Designing a helical minibinder against a bacterial TfoX N-terminal domain

How does a small helical protein cover a surface that is both greasy and charged? This site, on a bacterial TfoX N-terminal domain-containing protein, combines strands rich in methionine and valine with loops bearing phenylalanines, and scatters lysine, arginine and glutamate among them. Burying nonpolar surface generally pays, while taking a charge out of water is costly unless it finds a partner.

The target sequence: MAYDEGLADRVRDLLATTPGYAEKKMFGGLCFLIHGNMTAGVVKDELMLRVGEARFEKVLGRKHARPMDFTGRPMKGMVYVGVEGLKTKRQLESWLKPARAFAEELPPKVAKKKKRAAKKKATKRR

The starting minibinder, 81 residues long: EDEFEEMMRRLAEIADEMDDIDEANNLIERAAFELGMYALANEGEGEGEGEEEEDEEDDEGIRRIKRFIRRIRRRIRRRFQ

The predicted pose of the binder on its target:
Amino acid sequence: MAYDEGLADRVRDLLATTPGYAEKKMFGGLCFLIHGNMTAGVVKDELMLRVGEARFEKVLGRKHARPMDFTGRPMKGMVYVGVEGLKTKRQLESWLKPARAFAEELPPKVAKKKKRAAKKKATKRR
Amino acid sequence: EDEFEEMMRRLAEIADEMDDIDEANNLIERAAFELGMYALANEGEGEGEGEEEEDEEDDEGIRRIKRFIRRIRRRIRRRFQ
Repeated sequence: MAYDEGLADRVRDLLATTPGYAEKKMFGGLCFLIHGNMTAGVVKDELMLRVGEARFEKVLGRKHARPMDFTGRPMKGMVYVGVEGLKTKRQLESWLKPARAFAEELPPKVAKKKKRAAKKKATKRR
Repeated sequence: EDEFEEMMRRLAEIADEMDDIDEANNLIERAAFELGMYALANEGEGEGEGEEEEDEEDDEGIRRIKRFIRRIRRRIRRRFQ
């Protein structure tokens, strides 16, 4: 299963100028992160959003939104949006807005990058 | 709470009920993506340990999902042979 690269490009155009932006391919989809926090994703032709518990019910109540409930139990704070809700740039922006807001509320995560800054050799004896 | 394990178990049950190998594989990929997003949402505390290059970028939860998916896909493939 692949993801719609056109949709991914549209999401990237709206998010790429955000500090801390990153992308990660996984399991046939594309995940978008802000400061290491998963924020949105594209799988096939759908958009997935992490909006958090506080915004969950309001976002889920919008047309074309549905919960992520593969196991019959919804994952709170995560919402899928179908293609009918993603036709225009304005629509896409309105979906991404709550997801970016939630990501900004989270503390930044330390990316697991190469240990570039070697641990300061601080065998301080005192 | 082993919600992770419960989710993976449900995935195996649903895949076992499918009669179309392509549909079963498609389901597995969708579910794997969803499990992966769940793991990333919680990975801030993850016990990732970056050893091998592939595993180095993957959190421990992601690695668990990969192993599980590989096992289920092998089981599905055997069923349709």

All structures and binding effects described here are computed, and none has been measured.

In the starting model, binder helix 2 lies across the site, with F33, M37 and L40 on the target's strands and A31 and E34 against target F70. Helix 1 meets the target loop running from F70 to M75, and helix 3 covers target F27. Each design is made from, and compared with, the best so far, which we call the current lead.

1. Here A to P at position 31, with E to D at position 56, keeps predicted binding about steady. Proline rests against target F70 as alanine does, and position 56, in helix 3, has no lasting contact with either side chain. Proline usually strains a helix, but no net cost shows. The starting design remains the current lead.

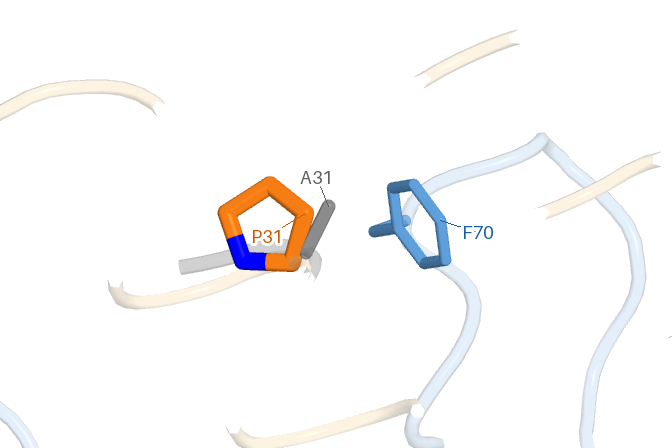
A to P at position 31 beside target F70, with the old side chain gray, the new one orange and the target's residues blue. These views use one predicted model apiece and draw its polar contacts as dashes; the text counts only contacts that most of the models share.

2. The mutant carries E to M at position 34; predicted target binding is enhanced. The glutamate lies against target M68, F70 and Y80 and hydrogen bonds to Y80. Methionine gives up that bond and nestles among target M48, M68 and F70. The binder shifts, bringing its R30 onto target F70 and away from the like charge of target R66. A flexible nonpolar chain probably suits this oily patch better than a carboxylate does. This design becomes the current lead.

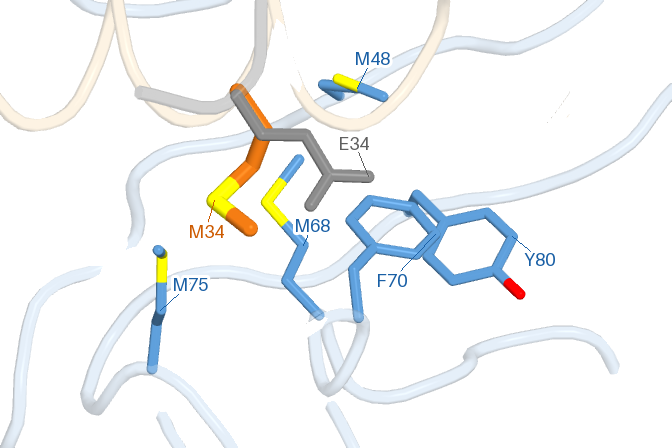
E to M at position 34 among target M48, M68, F70, M75 and Y80.

3. E to I at position 29, with F to M at position 33, appears in the model to impair binding to the target. In the current lead, binder E29 forms a salt bridge with target K44, and F33 spreads over strand residues including target M26, C31, V43 and M48. The swaps remove both a charge and a broad ring from helix 2. The mutant cannot be placed reliably, so its contacts are unknown and neither swap can be singled out. Both are dropped.

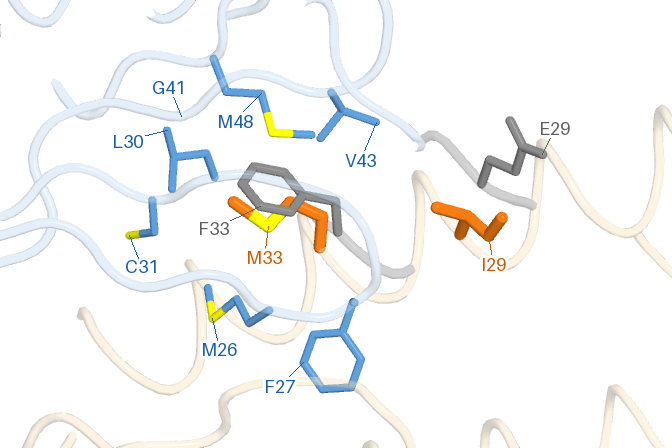
F to M at position 33 and E to I at position 29, with target residues including M26, C31, V43 and M48.

4. Here A to Y at position 32, with F to L at position 33, sharply lowers predicted binding. Binder A32 sits against target F27, where tyrosine may be too bulky, and leucine may cover the strands less fully than phenylalanine. Both ideas are guesses, since again no dependable bound arrangement emerges. The current lead stands.

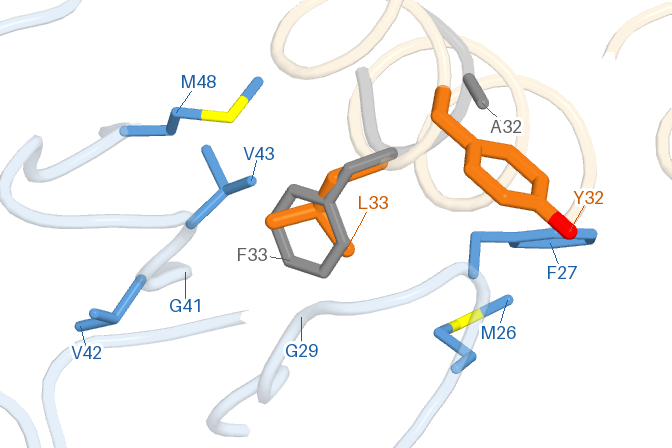
F to L at position 33 and A to Y at position 32, with target residues including M26, F27, G41 and V43.

5. The mutant has G to A at position 46; modelled target binding is essentially preserved. Neither residue engages the target from this binder loop. Elsewhere, target F70 trades contact with binder R30 for contact with L35. The swap is not kept.

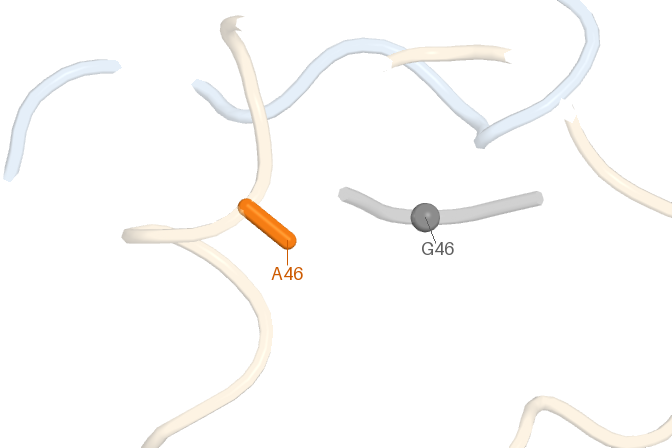
G to A at position 46, with the old binder laid onto the new pose and no target residue near enough to draw.

6. E to G at position 52, with K to Y at position 66, appears to improve predicted binding. Loop position 52 has no regular target partner before or after. In helix 3, tyrosine takes over lysine's contact with target F27, and one aromatic ring plausibly suits another, although the loop swap may also contribute. Binder E29 gains contact with target M1, while binder M34 loses target M48. Both swaps enter the current lead.

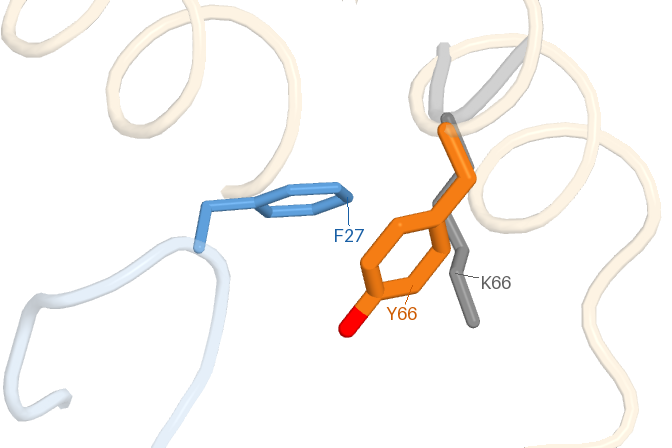
K to Y at position 66 beside target F27.

7. Here D to N at position 58 leaves computed binding roughly unchanged. In the current lead this helix 3 aspartate has no stable contact, and asparagine only grazes target K112 and K115. The charge seems to matter little, and the design is set aside.

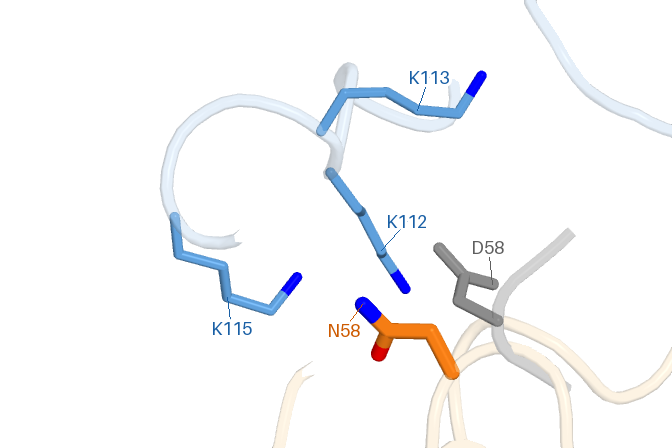
D to N at position 58 near target K112, K113 and K115.

8. The mutant combines E to T at position 29 with A to T at position 31; predicted target binding is diminished. Binder E29 lies against target M1 and pairs with the charge of target K44, whereas the shorter, neutral threonine merely brushes target A2, F27, G28 and V43. Position 31 stays on target F70 as the binder shifts. The lost salt bridge is a reasonable suspect, but this design cannot separate the swaps. Neither is kept.

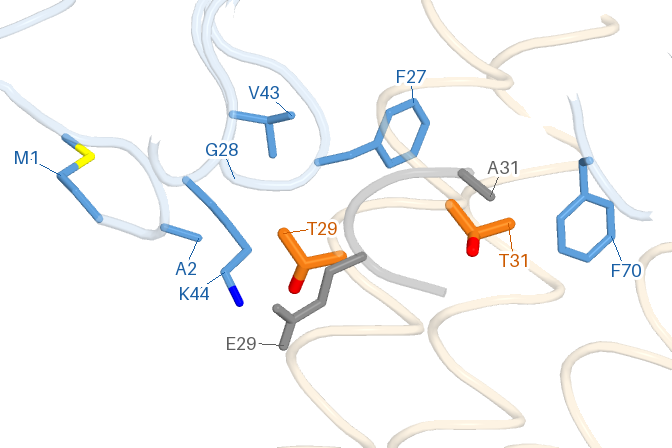
E to T at position 29 and A to T at position 31, with target residues including M1, F27, K44 and F70.

9. E to T at position 29, on its own, appears to impair modelled binding. Threonine only skims target M1, F27, V43 and K44, and the salt bridge is gone. Neighbouring binder R30 also loses its contact with target F70 and its hydrogen bond to target Y80. This swap alone is thus enough for a predicted loss, suggesting that glutamate's reach and charge matter here. The current lead keeps E29.

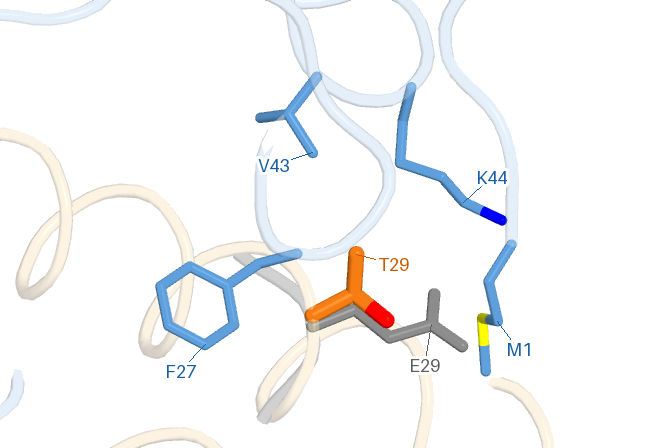
E to T at position 29 with target M1, F27, V43 and K44.

10. Here A to R at position 31 lowers predicted binding. Arginine keeps the contact with target F70 and adds a hydrogen bond to the backbone of target D69. However, the binder moves: its M7 leaves target T71 for F70, and its R30 lets go of target F70 and Y80. Since compact proline is tolerated here, fitting in a long, charged chain may cost more than the new bond returns. Alanine stays.

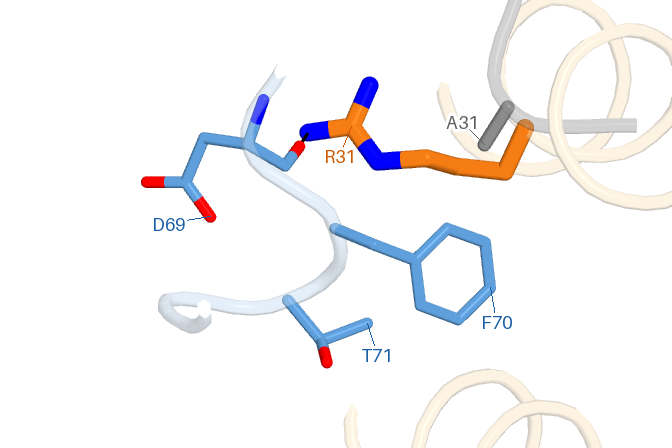
A to R at position 31 with target D69, F70 and T71.

11. The mutant carries L to Y at position 27 and E to D at position 53; computed target binding is largely preserved. Like leucine, the helix 2 tyrosine leans on target F70, and it adds a hydrogen bond to that residue's backbone. Binder R30 loses its hold on target F70 and Y80, so gains and losses may cancel. Loop position 53 remains unengaged, and neither swap goes forward.

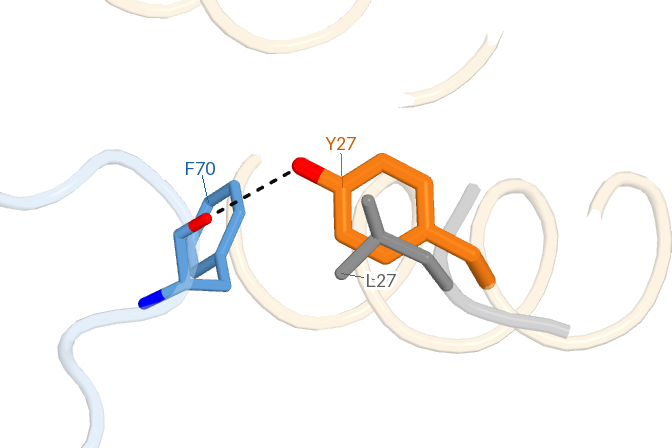
L to Y at position 27 beside target F70.

12. E to D at position 56 appears to have little effect on predicted binding. Neither acid makes a lasting contact from helix 3. The binder shifts and its E6 gains a salt bridge with target R73, without evident benefit. The current lead is unchanged.

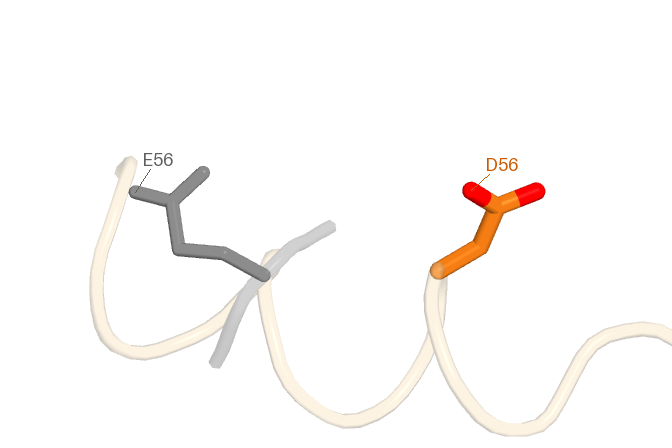
E to D at position 56, with the old binder overlaid on the new pose and no target residue within drawing range.

13. Here D to N at position 58, with I to F at position 62, greatly raises predicted binding. Isoleucine in helix 3 contacts only target F27, while phenylalanine also reaches target K24 and M26. Position 58 has no persistent contact either way, and its swap alone changes little in design 7, so the gain most likely comes from F62. The larger ring presumably buries more nonpolar surface, including the lysine's hydrocarbon stem. Both swaps join the current lead.

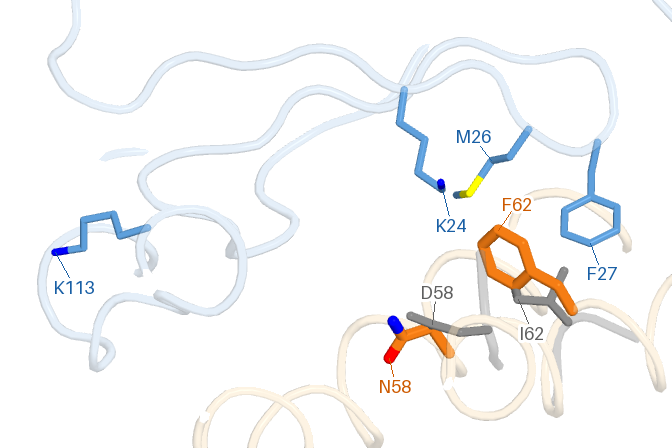
I to F at position 62 and D to N at position 58, with target K24, M26, F27 and K113.

14. The mutant has E to D at position 5 and M to R at position 34; predicted target binding is greatly diminished. Position 5, in helix 1, holds no contact in either form. Binder M34 sits among target M68, F70 and M75. Arginine forms salt bridges with target E46 and D69 and lies along target M48 and M68, but gives up F70 and M75. Placing a charge among methionines may outweigh those bridges, though this swap is not tested alone. The design is dropped.

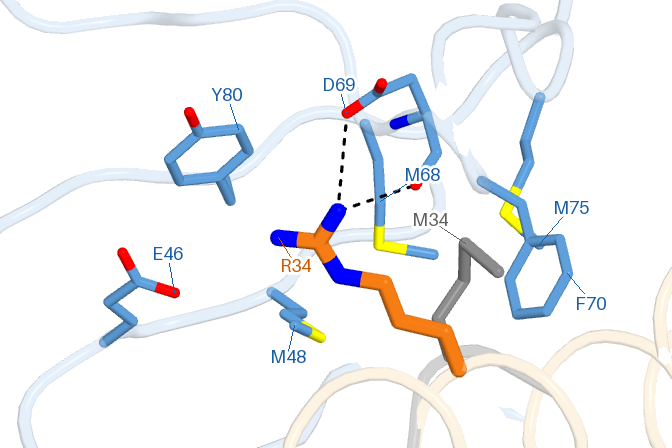
M to R at position 34, with target residues including E46, M48, M68, D69 and F70.

15. E to D at position 6, with R to L at position 30, appears to impair modelled binding severely. Binder E6 only brushes target R73, and aspartate loses even that. Binder R30 lies against target K44 and F70, forms a salt bridge with target E46 and hydrogen bonds to target Y80. Leucine, in a shifted pose, meets only target M38. Losing the arginine's network is the likelier cause, although the swaps are not separated. Neither is retained.

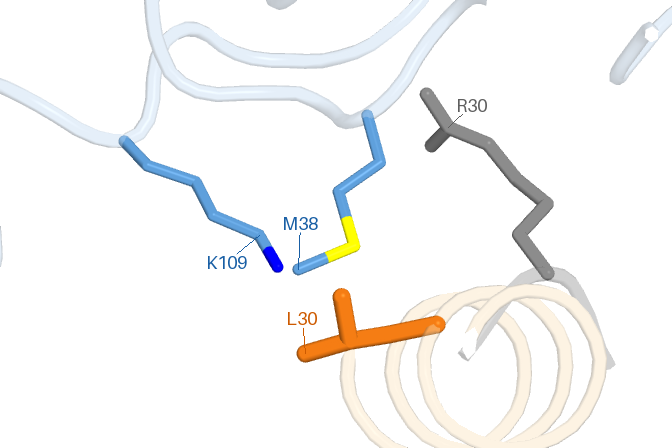
R to L at position 30 with target M38 and K109, the old binder laid onto the new pose.

16. Here L to Y at position 27, with M to N at position 34, strongly lowers predicted binding. Leucine only grazes target F70 in the current lead, and tyrosine again bonds to its backbone. Asparagine keeps target M68 and F70 and hydrogen bonds to target Y80, but loses target M75. The pose shifts, and binder A31 leaves target F70. Because Y27 is tolerated in design 11, on an earlier lead, suspicion falls mainly on the polar residue at 34. The current lead stands.

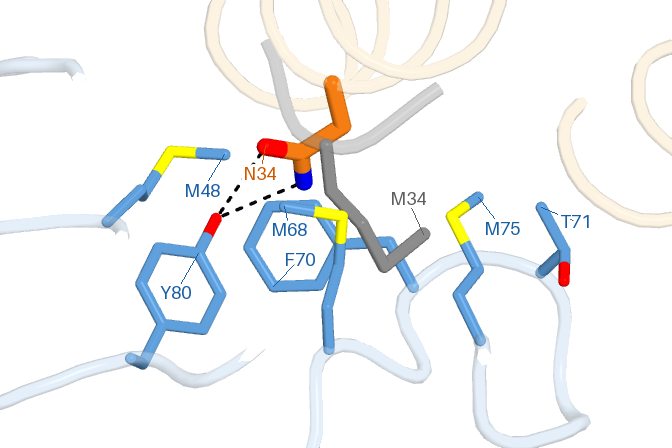
M to N at position 34, with target residues including M68, F70, M75 and Y80.

17. The mutant carries E to D at position 53; expected target binding is about preserved. The loop glutamate has no settled partner, and aspartate makes only a glancing contact with target R116. The swap is not kept.

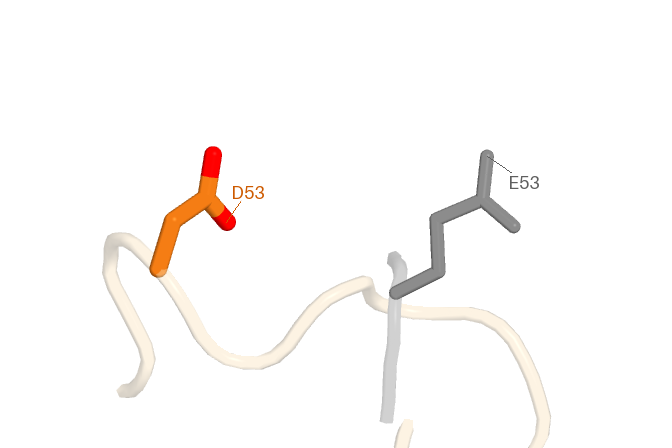
E to D at position 53, with the old binder superimposed on the new pose and no target residue close enough to show.

The overall best is design 13, predicted to bind far better than the start, with a confidently modelled interface. It carries E to M at position 34, E to G at 52, D to N at 58, I to F at 62 and K to Y at 66.

Its sequence: EDEFEEMMRRLAEIADEMDDIDEANNLIERAAFMLGMYALANEGEGEGEGEGEEDEENDEGFRRIYRFIRRIRRRIRRRFQ

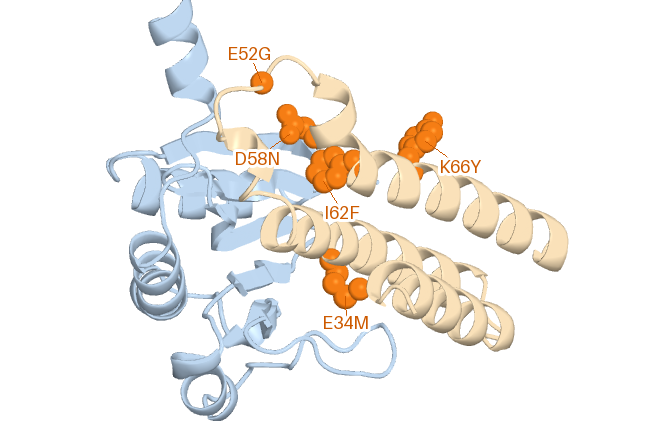
The final complex, with the target pale blue, the binder pale orange and side chains that differ from the start as orange spheres.

The predictions favor a nonpolar centre on binder helix 2: phenylalanine at 33 over the target's strands, alongside the untested M37 and L40, and methionine at 34 against target M68, F70 and M75. On helix 3 they favor phenylalanine at 62 across target K24, M26 and F27, and less certainly tyrosine at 66. Beside this centre they favor long, complementary charges, with binder E29 facing target K44 and probably binder R30 facing target E46. Alanine serves at 31 and 32, against the target's loop phenylalanines, while helix 1 rests on target T71.

The predictions argue against charged or polar residues at 34 and arginine at 31, even when these add hydrogen bonds or salt bridges. They also disfavor replacing E29 and, on the evidence of paired swaps only, R30 or F33. Conservative swaps at positions with no firm target contact are expected to change little.